# Side-chain swaps in a minibinder against ADP-ribose pyrophosphatase

A lysine on a strand of the target, ADP-ribose pyrophosphatase from Thermoprotei, offers a binder both backbone hydrogen bonding and a long, charged side chain. All structures and binding effects described here are computed, not measured.

Target sequence: MNVECRGRRVKFEARMETLPNGRQILVDRVVFPDSVAVLPLVEKDGEWHVVLVRQFRPSIGKWTLEAPAGTLKEGETPEAAAARELEEEAGLKAKALVRVGGGHVSPGYSTEYIHLFLAYSLEKGEMSPEEHEVIEGVVEMRLSEALESIESGVIEDLKTIALVMAAASRVHQLEAGGGV

Starting 70-residue minibinder: MRDIEDELFRNFVRALSAEELARLPGSFDPKSETIFLRVGNIYGVLNKELLESDEERRLYEALKRRYEER

Folding the sequences together gives this model.
Amino acid sequence: MNVECRGRRVKFEARMETLPNGRQILVDRVVFPDSVAVLPLVEKDGEWHVVLVRQFRPSIGKWTLEAPAGTLKEGETPEAAAARELEEEAGLKAKALVRVGGGHVSPGYSTEYIHLFLAYSLEKGEMSPEEHEVIEGVVEMRLSEALESIESGVIEDLKTIALVMAAASRVHQLEAGGGV
Amino acid sequence: MRDIEDELFRNFVRALSAEELARLPGSFDPKSETIFLRVGNIYGVLNKELLESDEERRLYEALKRRYEER
């Protein structure tokens, strides 16, 4: 039996599918467009800082600290989406973006794939969050403080955790003389 | 060590001929008037509003023309 339901941003499907081992199961699927997340980095007084946004997430009823993020628009490349979301949500423009990976957000039930970027050489831009986004402000903290915030649970958004970890790894490589 | 990845990218681009620059993977986003040039996993971002030098402006216009012809 196939089932569909469509909300504002997502479609739920349940379809009978044949697995590689020949078994048939009912597969639940949340169909969601690909997305980007971009962590802005700035070096101040010999220390790297990250820039996060404080955003209300209605689905969990909580305020979160997150890297700027959003879905790709039709025909939009991941790097263009990263630059756009960075400006819209954090009011920043970057002269350099580094793709540090990507991944499936929850492959057990979701189609969403997220492209992960770091952003460097930051300049001021203009914030313009979408009507449905509730962003309270921009929070800058030391990279070491962001790592501590992950351990304490103050940062609990997984794409942001991945980006902070990627930033920490690259800073370590640069300090050790590793480079790009 | 500030902006080292951006500086490495700019130095690399300066070493290229106009023909080599035209062959870099990249795109132009007309809504933001921004060019994205890719070398490996690094993207140089040329936003029209942030161009600081005549060299950057010349590069921007040449690349924009190239990508608009595609």

In the starting model, binder residues N41, Y43 and V45, in and beside the third strand, pair with the backbone of target R99, L97 and K95. Binder F36 rests against a neighbouring target helix, while the binder's first helix reaches target Y120, S121, R170 and L174. Each variant is made from the running best, initially this design.

## A18D

Where A18D is made, predicted affinity is preserved. This position in the binder's second helix has no lasting target contact as either alanine or aspartate. Binder E5 loses contact with target Y120 at no evident cost. The swap is not kept.

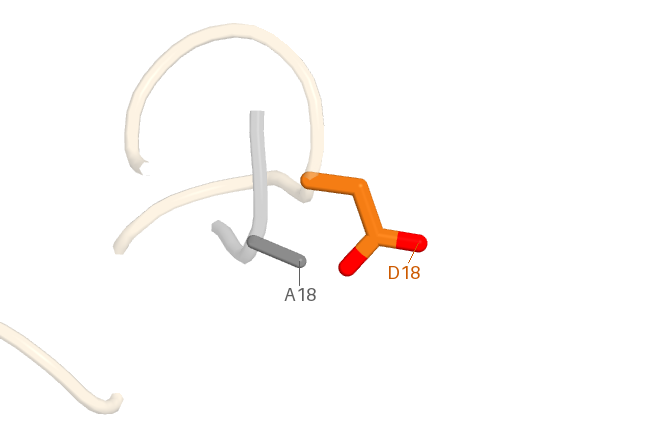
A18D, with the old side chain gray and the new one orange; target residues, otherwise blue, are too distant to appear. Throughout, dashed lines are the polar contacts of just the one model drawn; the description keeps to bonds found in a majority of the models.

## A22E

With A22E in place, modelled binding is about the same as for the running best. Neither side chain engages the target from this second-helix position, which may explain why the charge is tolerated. Binder N41 gains contact with target R99, but the starting design stays.

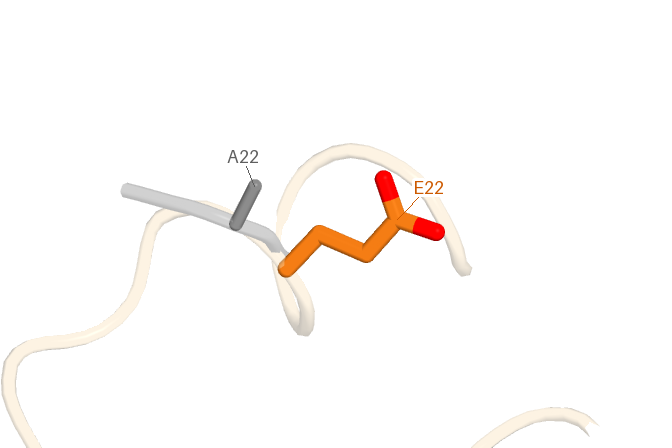
A22E, with no target residue near enough to draw.

## F36Q and E49R

F36Q with E49R is predicted to be highly detrimental relative to the running best. Originally, F36 in the binder's second strand covers target E79, A80 and A83, and loop residue E49 forms a salt bridge with target K93. The variant cannot be placed reliably and is dropped. A polar amide over alanines and a positive charge beside lysine are both plausible causes.

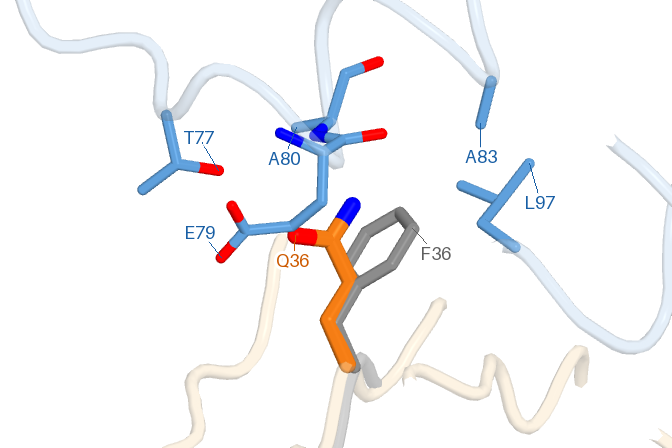
F36Q, laid onto the earlier design's pose, near target E79, A80 and A83.

## F36L and I42A

F36L with I42A is expected to weaken binding greatly and is discarded. Leucine offers the target helix less surface than phenylalanine, and alanine removes most of the third-strand side chain that lies against target V98. Lost nonpolar packing is a reasonable inference, although the variant has no dependable bound model.

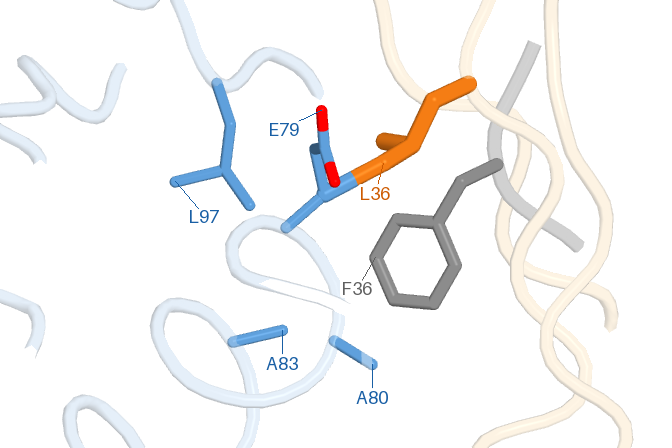
F36L beside target E79, A80, A83 and L97.

## S27T, N41Y and Y43F

Taken together, S27T, N41Y and Y43F are a predicted loss for binding and are not kept. Position 27, in the binder's first strand, grazes target T77 and E79 either way. Y41 retains backbone pairing with target R99 and meets V98, but loses asparagine's additional hydrogen bond to the R99 backbone. F43 preserves tyrosine's contacts with target E79, L97 and F117. The missing hydrogen bond may be responsible, though no swap is isolated.

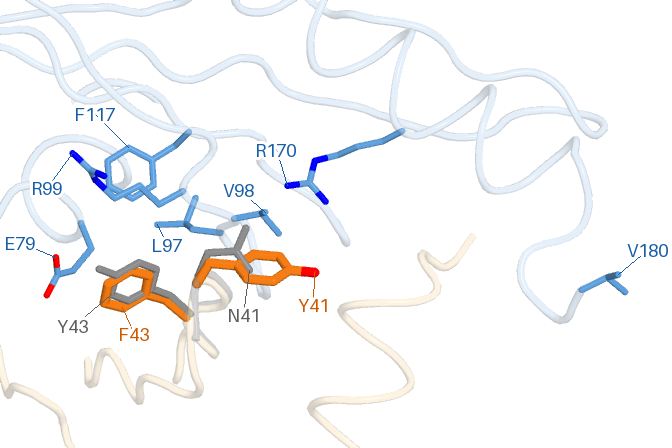
Y43F and N41Y among target residues including E79, L97, V98, R99 and F117.

## D3T and F36I

Where D3T and F36I are made, computed affinity falls. In the binder's first helix, D3 rests against target S121, whereas threonine only brushes it and W48. I36 reaches target E79 and A80 but not A83, and binder V45 loses target A96. Looser packing at either site could explain the decline, and neither swap is retained.

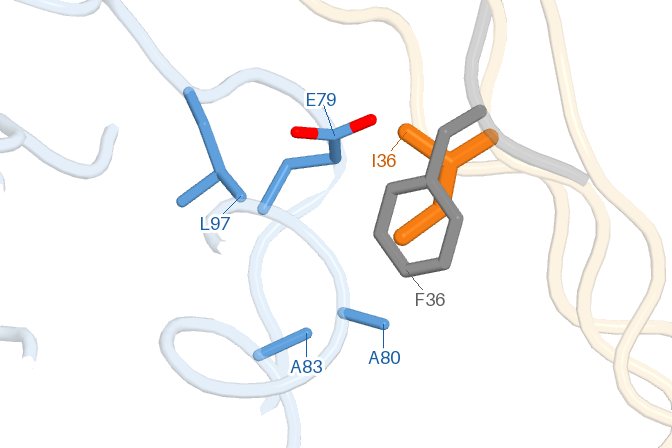
F36I with target E79, A80, A83 and L97.

## L8E, G44F and R66A

With L8E, G44F and R66A in place, predicted binding is stronger than for the running best. L8E gives up a glancing contact between the binder's first helix and target V180. Third-strand position 44 skims target K95 before and after, and third-helix position 66 remains unengaged. Elsewhere, binder M1 takes over from E5 against target Y120, binder I4 leaves target L174, and E5 loses its salt bridge to target R170. These contacts do not explain the gain. The variant becomes the running best.

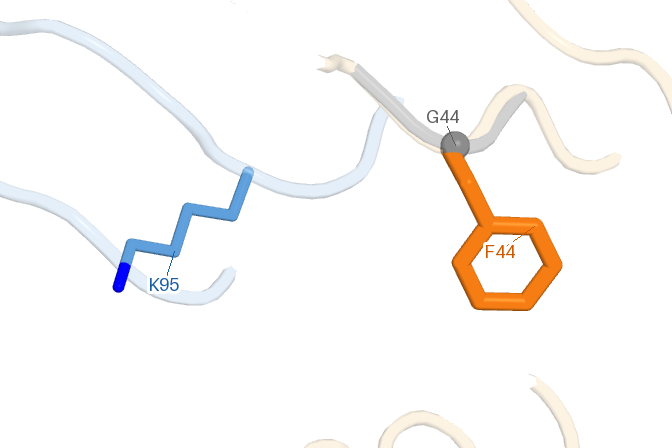
G44F beside target K95.

## D29F and K31N

Relative to the running best, D29F with K31N is modelled as detrimental and is set aside. In the binder's first strand, F29 keeps aspartate's contact with target A80 and adds E76. The loop swap K31N removes a positive charge near target K73. Both look helpful, so the local contacts do not account for the result. Binder M1 also loses target Y120.

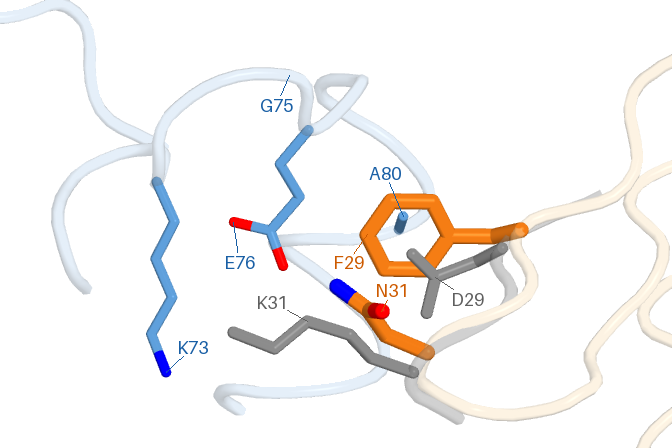
D29F and K31N with target K73, G75, E76 and A80.

## R2S, G26A and L50G

R2S, G26A and L50G together are expected to leave binding as is, and are not carried forward. Near the binder's N-terminus, R2S removes faint contacts with target E43 and W48, while first-strand position 26 stays unengaged. L50G trades loop packing against target K93 and E123 for a light touch on K95. Binder V45 gains target A94, and binder M1 loses target Y120. The leucine's packing appears dispensable or compensated here.

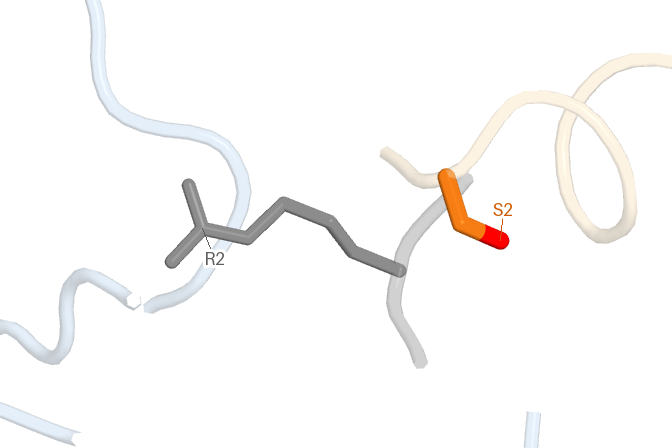
R2S, with the old binder laid onto the new pose and no target residue close enough to show.

## Y43K

On its own, Y43K is a large predicted loss and is rejected. The binder's third-strand tyrosine lies against target E79 and F117 while its backbone pairs with L97. With lysine, no reliable bound arrangement emerges. Although lysine could in principle pair with E79, the position seems to need a broad ring more than a flexible, charged chain.

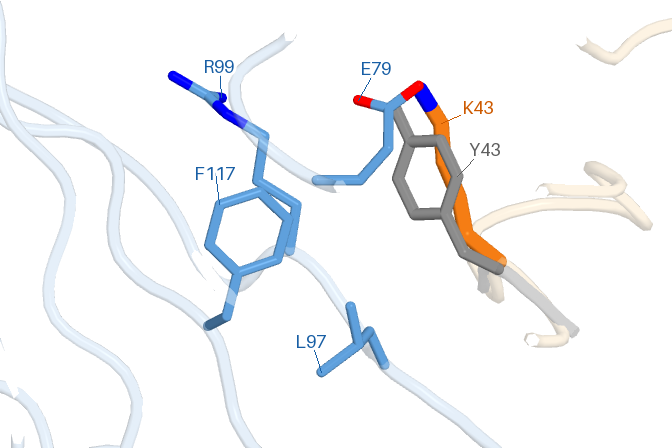
Y43K with target E79, L97, R99 and F117.

## M1L

Where M1L is made, modelled affinity holds steady. The binder's first residue moves from target Y120 to L174, apparently exchanging one hydrophobic contact for a comparable one. Methionine is retained.

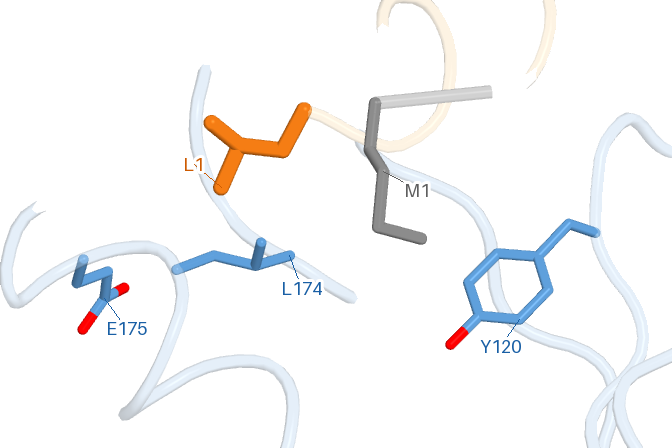
M1L near target Y120, L174 and E175.

## F36W and E49P

With F36W and E49P in place, predicted binding is far weaker than for the running best. The variant has no trustworthy placement and is dropped. Tryptophan may be too bulky for phenylalanine's seat on target E79, A80 and A83. Proline cannot form the salt bridge to target K93 and may also distort the binder's loop.

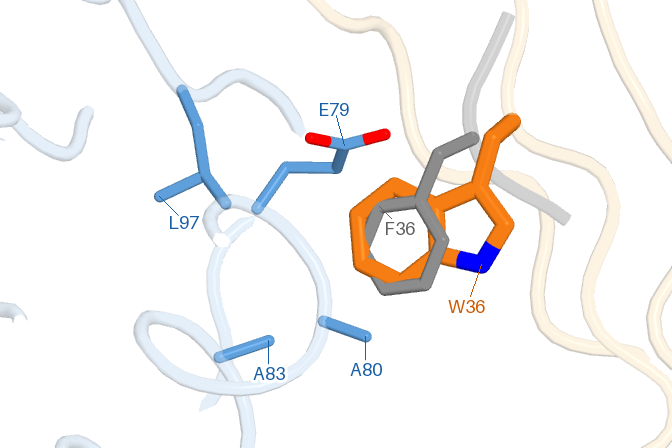
F36W against target E79, A80, A83 and L97.

## R2I, I42V and V45F

The combination of R2I, I42V and V45F is computed to be strongly detrimental, so the running best stands. Beforehand, binder R2 grazes target E43 and W48, I42 meets target V98, and V45 fits against target K95, A96 and L97. Afterwards, the binding geometry is uncertain. A large ring at position 45 could force the paired strands apart, but the other swaps may contribute.

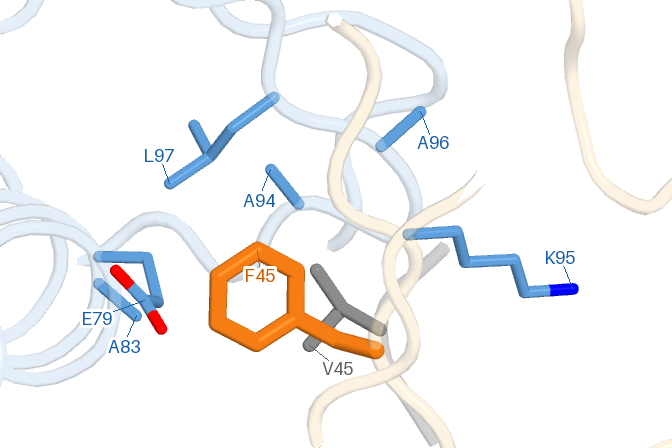
V45F among target residues including A94, K95, A96 and L97.

## D6V

D6V is expected to improve binding and is carried forward. Binder D6, in the first helix, hydrogen-bonds to target S121 in the starting design but has no stable contact in the running best. Valine settles against target K95 and S121, and binder D3 gains a hydrogen bond to S121. The benefit plausibly comes from replacing an unpaired charge, which is costly to bury, with a compact nonpolar group.

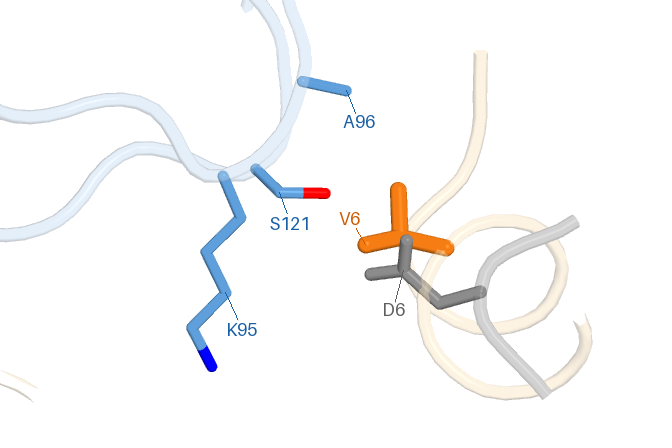
D6V with target K95, A96 and S121.

## N47D and E49A

As a pair, N47D and E49A are a predicted gain for binding, and both are kept. Binder N47, in the third strand, only skims target K93, whereas D47 lies against it and forms a salt bridge. A49 gives up the loop's bridge to the same lysine, keeping only a marginal contact. A shorter acid anchored on the strand may hold K93 more firmly, though neither swap is tested alone.

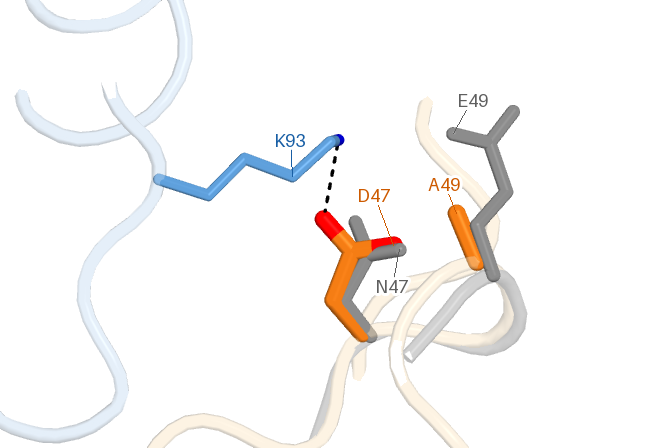
N47D and E49A around target K93.

## What the target favors

The overall best design carries D6V, L8E, G44F, N47D, E49A and R66A. It is predicted to bind far better than the start, with a confidently modelled interface.

Final sequence: MRDIEVEEFRNFVRALSAEELARLPGSFDPKSETIFLRVGNIYFVLDKALLESDEERRLYEALKRAYEER

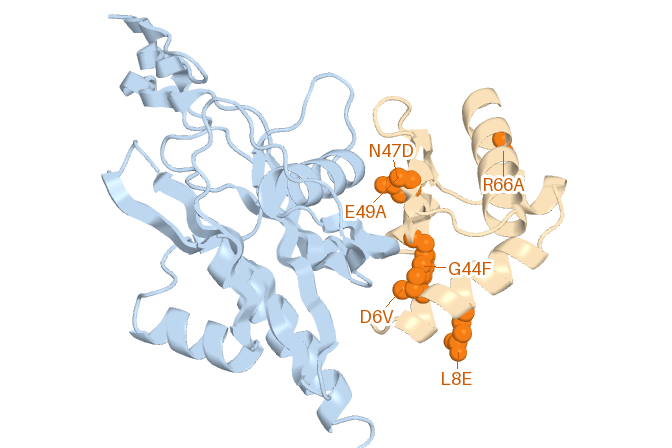
The final complex, with the target pale blue, the binder pale orange and side chains that differ from the start as orange spheres.

The predictions favor a binder strand paired with target K95, L97 and R99 through positions 45, 43 and 41. Its preferred side chains appear to be a compact valine at 45, an aromatic ring at 43 against target E79 and F117, a branched hydrophobe at 42 against target V98, and asparagine at 41 for its extra hydrogen bond. Phenylalanine at binder position 36 suits the helical patch at target E79, A80 and A83. Every variant replacing it fares worse, although each also carries another swap.

Around this core, the models favor a small hydrophobe at binder position 6 against target K95, a hydrogen-bonding aspartate at 3 for target S121, and an acid at 47 for target K93, accompanied by alanine at 49. L8E, G44F and R66A are supported only as a group.

The clearest swap to avoid is lysine at binder position 43. Combined swaps also argue against changing the size or polarity of F36, shrinking I42 or enlarging V45.